# Swapping side chains on a nanobody against a DNA binding domain protein

The target is a DNA binding domain protein from Alphaproteobacteria.

Target sequence: MLSKPFLTTQEIAELLKVREQTVRSWIHLQELRAVKLGREFRVAVKDLEAFVNERATREPSGRDETGSGAESH

Starting nanobody, numbered sequentially along the chain: QVQLVESGGGLVQAGGSLRLSCAASGRSLSRYPVAWFRQAPGKEREFVAAVRILGLTEYADSVKGRFTISRDNAKNTVFLQMNSLKPEDTAVYYCAAARPGSDLDEEEEYDYWGQGTQVTVSS

Modelled complex:
């Protein structure tokens, strides 16, 4: 069944207000589940929801706040 | 524990509108995807619409463009705005909450259910 929505890494970056490279790093580290279609990634909305919820239910260890993608400035 | 109470149902003529409310108590709905299901007499309960914790929405094809689901954090309430109502929308409407990451069109994924509110659309 292919009725479930998918998001691109750019769409996720815009939704979460992070850089796209941050989203790609989550995928490469296998923290965010994604489907690879050639050179592009697609993420199911439910998997993004699970990912966000796991980070929302835990005290940030500094990875999300101090990691390479979120606030690298 | 989350307790859900639906309201806003009633009788309306075809082409009319209703706004359903799903008010929660006990815990905040902000961490739950919330959905509306409906069950007409003699039919199985079916998915209508859902809103995820990030605000993304999902709709059954039969209601797309007519129904809008929304969340109000300040009121701990989820709404279903139903426009352009048709007689086939007649049903008991249930509000339900699931865990994040669930398949929202699968009723078995929902841990908390309201008692339902009747919507009747006359021709």

Every structure and effect described here comes from computational prediction, with nothing measured at the bench.

## CDR2 and the target's hydrophobic patch

R52W+L54F+S102G likely makes a far poorer binder than the starting design, our first parent. In that parent, binder R52 forms a salt bridge with target E49 and lies against V45 and K46, while binder L54 nestles among target L15, L16, L48 and V52. The variant has no reliable docked position. Tryptophan cannot replace arginine's charge, which is one possible cause.

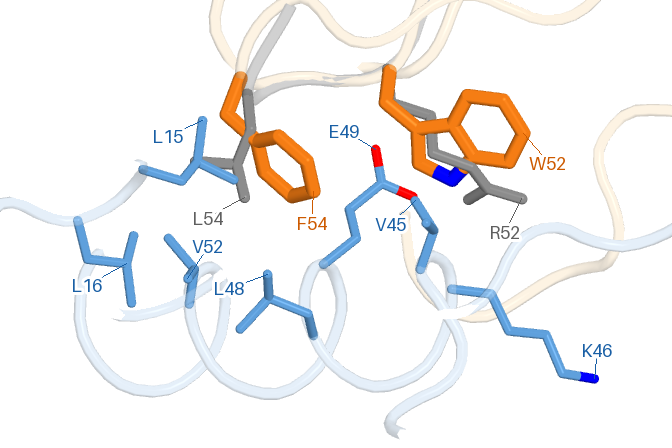
L54F and R52W overlaid on the parent's pose near target L15, V45 and E49, with old side chains gray, new ones orange and target residues blue. Each close-up shows one of several predicted models, with close polar atoms joined by dashes; some don't hold up in repeat predictions, and the text doesn't count them.

Under R52I+S102T+D103N, predicted binding is much worse, and again no convincing complex forms. These swaps remove the charged binder partners of both target E49 and K46. Losing R52 is common to both variants so far, which casts suspicion on it without isolating it.

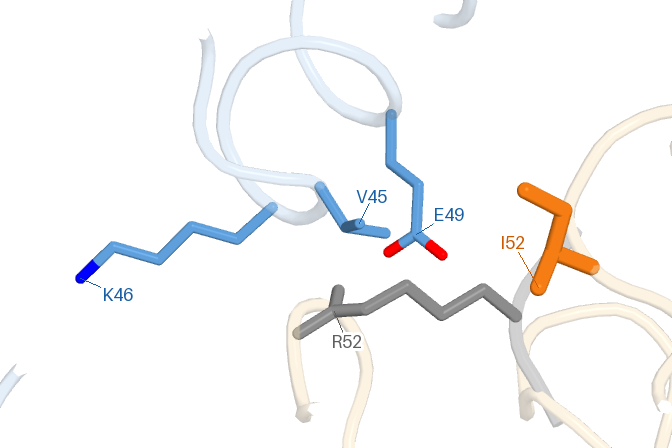
R52I beside target V45, K46 and E49.

L54W+L56Q+E108G versus the parent: stronger in the model, so it becomes the new parent. Binder W54 keeps target L15, L48 and V52, and trades L16 for E49. Binder Q56 stays on target V45 and moves from L15 to P5, while position 108 makes no lasting contact. The broad tryptophan ring may cover the hydrophobic patch better, enough to offset the loss of binder R31's hydrogen bond to target N53 and P33's packing against E49.

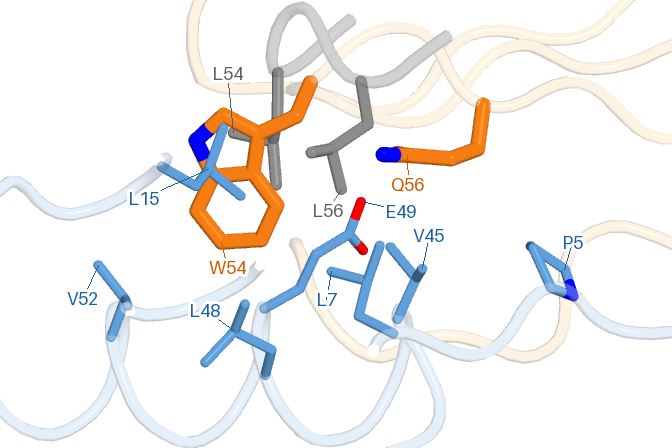
L54W and L56Q among target P5, L15, V45, L48, E49 and V52.

From what the model says, W54L+D103E likely diminishes binding. The binder shifts, and its leucine reaches target L15, L16 and L48 but misses E49 and V52. Binder E103, one carbon longer than aspartate, touches target K46 without forming the salt bridge. Either change could be responsible.

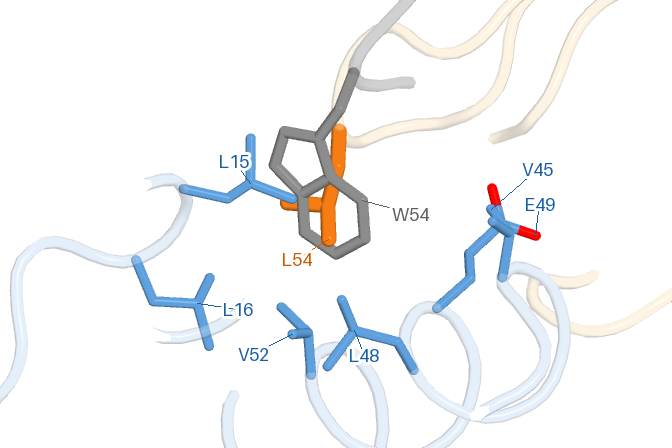
W54L near target L15, L16, L48, E49 and V52.

In terms of predicted binding, W54L+Q56L is a step backward. Binder L54 recovers its original hydrophobic neighbors but loses target E49, and L56 holds V45 without P5. Because this restores the starting CDR2 while keeping G108, it suggests that the earlier gain depends on W54, Q56 or both.

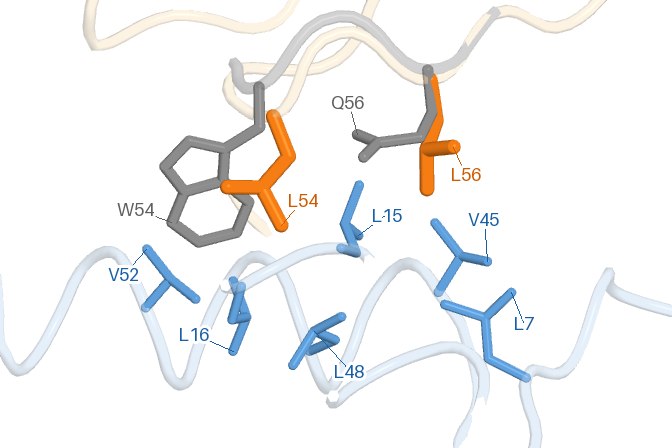
W54L and Q56L near target L15, L16, V45 and V52, with the parent overlaid on the new pose.

With Y32K+W54F+G108S, recognition of the target is expected to deteriorate. Binder F54 touches the residues tryptophan did, plus target L16, and positions 32 and 108 have no stable contacts before or after. The contacts alone do not explain the drop.

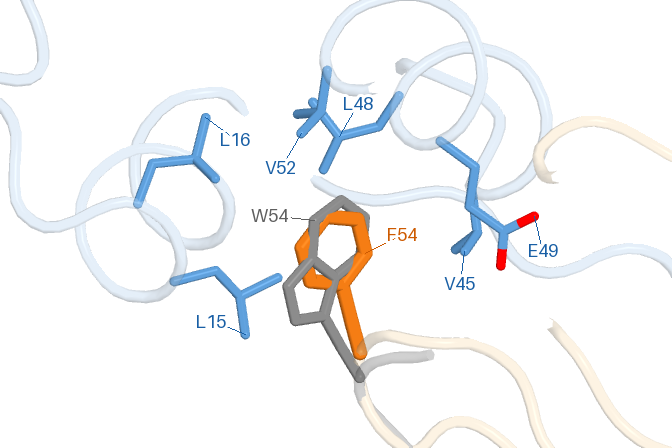
W54F beside target L15, L16, L48, E49 and V52.

P33V+W54F+Y110T also likely gives a poorer binder than the parent. Binder position 33 only grazes target E49 with either side chain, position 110 stays out of contact, and F54 sits on the same patch as before. Two declines with different companion swaps hint that phenylalanine's smaller ring is an imperfect substitute for tryptophan.

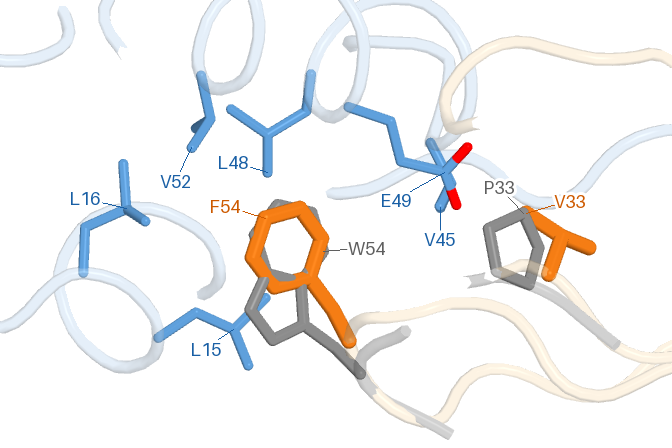
W54F and P33V near target L15, L48, E49 and V52.

## CDR3 along target K46 and E49

Under D103N+G108R, modelled binding is essentially unaffected, and the parent stays. The pose moves, and binder N103 rests against target K46 with no salt bridge, while R108 finds no steady partner. A neutral side chain of aspartate's size seems acceptable here, so that charge pair may be dispensable.

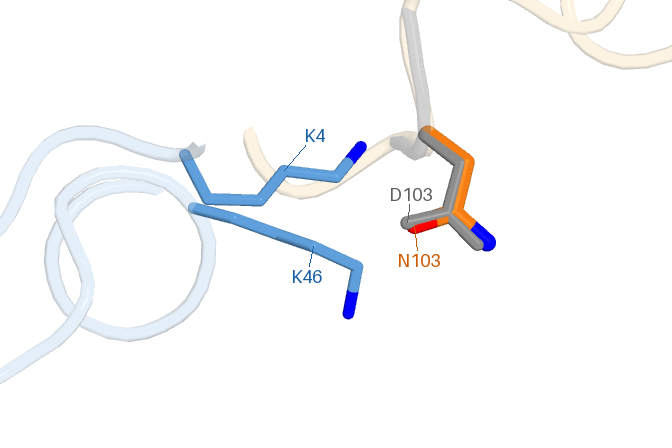
D103N near target K4 and K46, with the parent overlaid on the new pose.

E58N+R99L+G101L versus the parent: far weaker by prediction, with no dependable pose. In the parent, binder E58 leans on target P5, R99 has no regular contact, and G101 hydrogen-bonds to target E49 through its backbone. Glycine lets a loop approach closely and turn tightly, and leucine may prevent that.

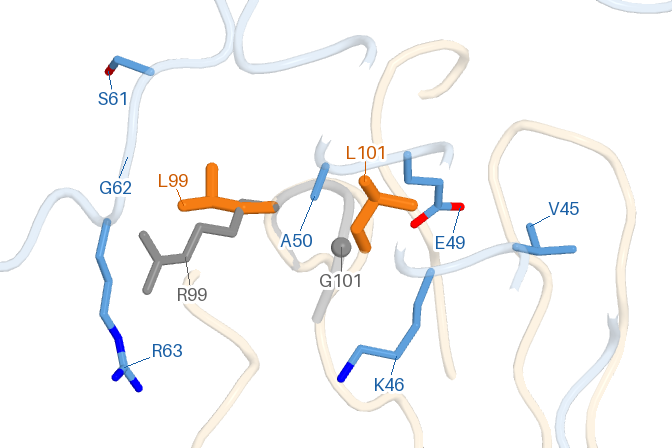
G101L and R99L overlaid on the parent's pose near target K46, E49, A50 and S61.

According to the model, R31K+G101Q+D103W likely diminishes binding sharply, leaving no credible complex. Binder R31 only brushes target A56 and E59 in the parent, so the likelier trouble is in CDR3. There, bulkier residues replace both the glycine bonded to target E49 and the aspartate paired with K46.

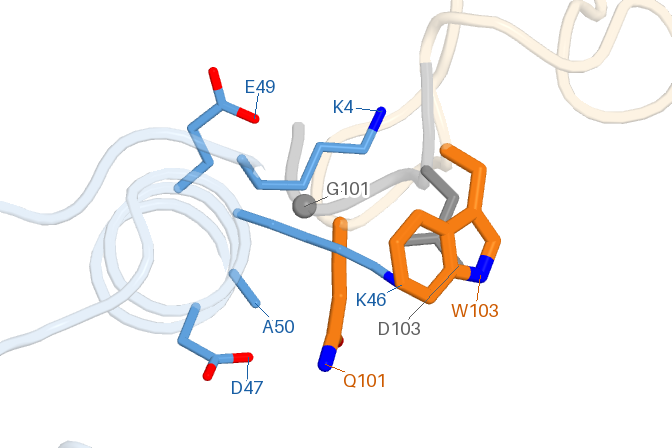
G101Q and D103W near target K4, K46, E49 and A50.

For predicted binding, Y32G+P100V+Y112G is a long step backward, and the variant finds no trustworthy pose. Binder P100 sits against target E49 and N53 in the parent, while neither tyrosine holds a steady contact. Trading two aromatic rings for glycines and removing a proline could loosen the loops, though the effects cannot be separated.

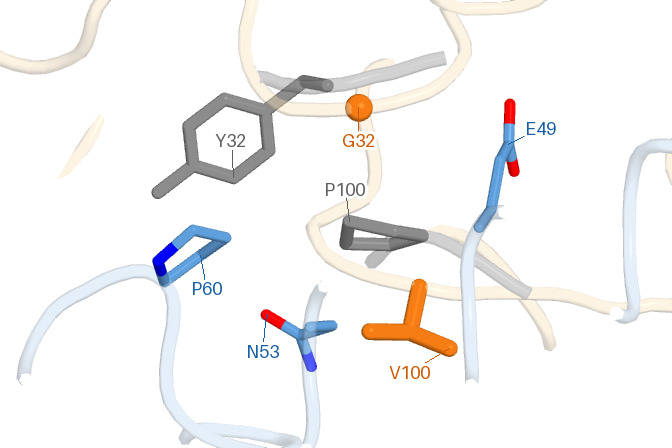
P100V and Y32G overlaid on the parent's pose near target E49, N53 and P60.

## The rim and the supporting loop positions

Should I53V+E58Q+Y112R be made, recognition is expected to deteriorate badly. Binder V53 preserves both the backbone hydrogen bond and the packing with target E49. However, the pose shifts and binder Q58 loses target P5, while position 112 remains out of contact. Keeping the local E49 contacts is apparently not enough.

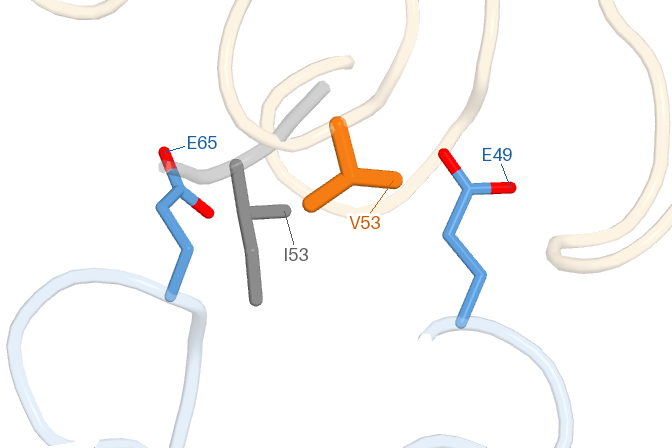
I53V near target E49 and E65.

R99E+D103F likely yields a far poorer binder. Binder F103 touches target K46 without the salt bridge, and E99 just skims target N53. Since asparagine also lacked that bridge at no evident cost, the ring's bulk or the charge reversal at 99, facing a helix that carries the acidic E49, is a more plausible explanation.

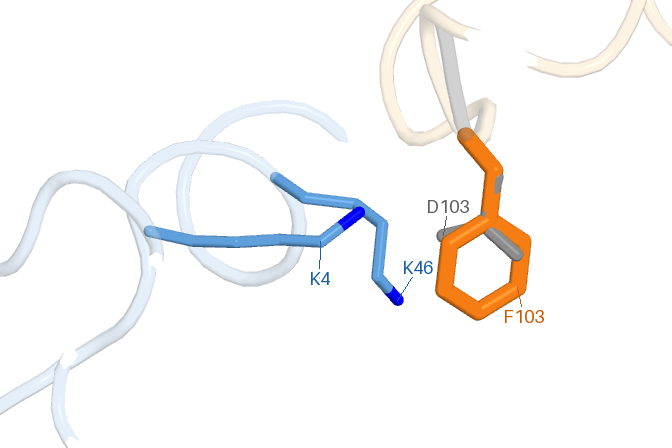
D103F near target K4 and K46, with the parent overlaid on the new pose.

Under Y32R+P33L+R99K, computed binding is worse. Binder position 33 still only grazes target E49, and positions 32 and 99 have no persistent contacts, yet the pose changes. These residues may help shape the loops, but no particular lost contact accounts for the result.

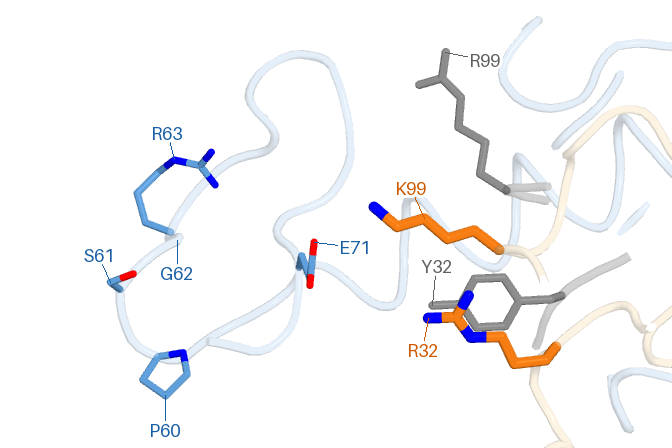
R99K and Y32R near target P60, S61 and R63.

E106R+Y110L versus the parent: stronger in the prediction, and both swaps are carried forward. Neither binder position steadily touches the target before or after, but binder D103 now packs against target K46 as well as pairing with its charge. The benefit may be indirect, through the shape or charge of the acidic CDR3.

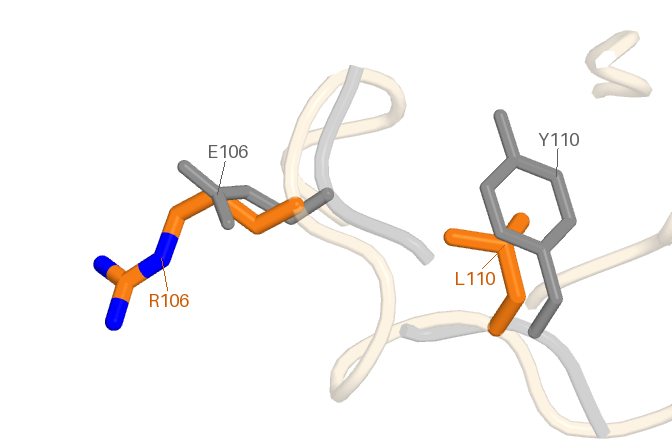
Y110L and E106R, with no target residue close enough to be drawn.

## The loops around target E49

The model indicates that Y32L+G101L likely diminishes binding greatly, with no believable docking. Binder Y32 makes only glancing contact with target P60 and S61 in the parent, whereas G101 supplies a backbone hydrogen bond to E49. Every variant that adds a side chain at 101 loses its pose, which suggests there is little room for one.

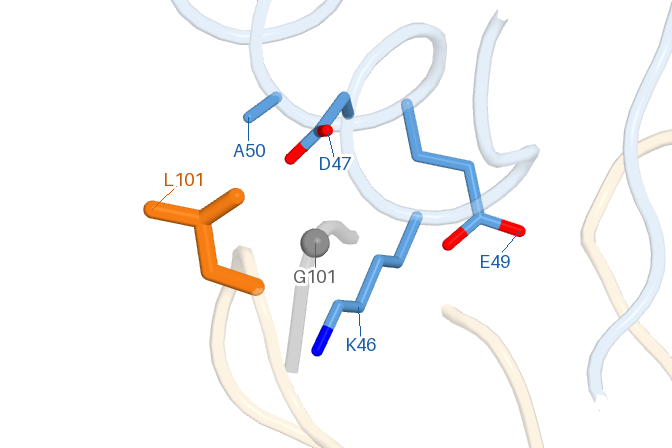
G101L beside target K46, D47, E49 and A50.

In predicted binding, I53K+Q56W is a large step backward, again without a reliable pose. In the parent, binder I53 packs against target E49 and bonds to it through the backbone, while Q56 lies on target P5 and V45. Lysine might seem a natural partner for E49, but it could disturb that snug fit, or tryptophan could crowd the edge of the patch.

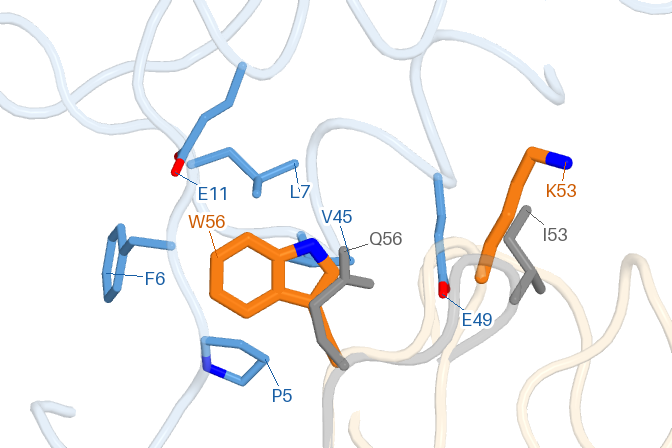
Q56W and I53K overlaid on the parent's pose near target P5, L7, V45 and E49.

With T57S+P100A, recognition is expected to continue about unaltered, so the parent is kept. Binder S57 grazes target P5 just as threonine did. Binder A100 retains target E49 and N53 but loses P60, and D103 gives up its extra packing on K46. Proline therefore seems replaceable at 100, at least by a small residue.

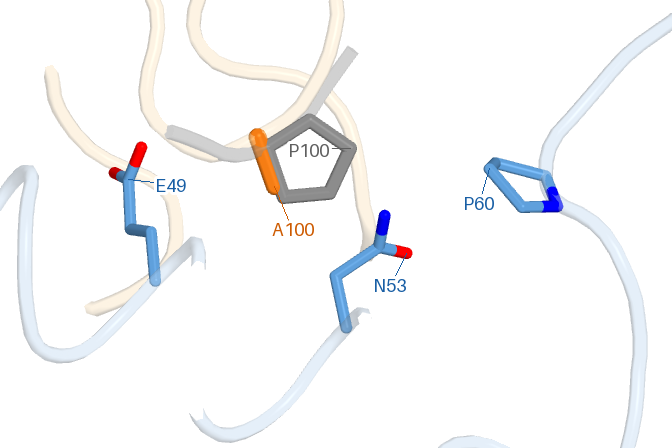
P100A beside target E49, N53 and P60.

## What this target wants

The best design carries L54W+L56Q+E106R+E108G+Y110L. It is predicted to bind far better than the start, with moderate confidence in the modelled interface.

Final sequence: QVQLVESGGGLVQAGGSLRLSCAASGRSLSRYPVAWFRQAPGKEREFVAAVRIWGQTEYADSVKGRFTISRDNAKNTVFLQMNSLKPEDTAVYYCAAARPGSDLDREGELDYWGQGTQVTVSS

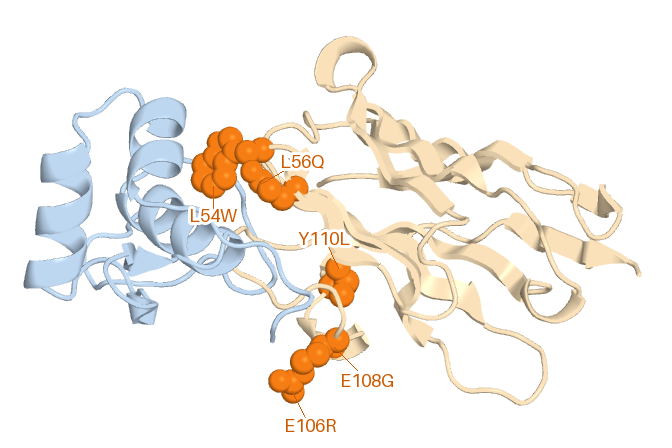
The whole final complex, with the target pale blue, the binder pale orange and side chains that differ from the start shown as orange spheres.

The predictions favor a binder that surrounds target E49, with a salt bridge from R52 and backbone hydrogen bonds from I53 and G101. Next door, they favor tryptophan at binder position 54, spread over target L15, V45, L48 and V52, with Q56 reaching P5. Binder position 100 suits proline or alanine against target E49 and N53, and 103 suits a short polar residue, aspartate or asparagine, against K46. In the final model, binder E58 and D105 also form salt bridges with target K4.

The predictions argue against removing binder R52, adding a side chain at 101, shrinking W54 or placing an aromatic ring at 103. Because every variant combines swaps, these are patterns rather than isolated effects. Loop residues away from the target deserve care too, since changing them accompanies both predicted gains and losses.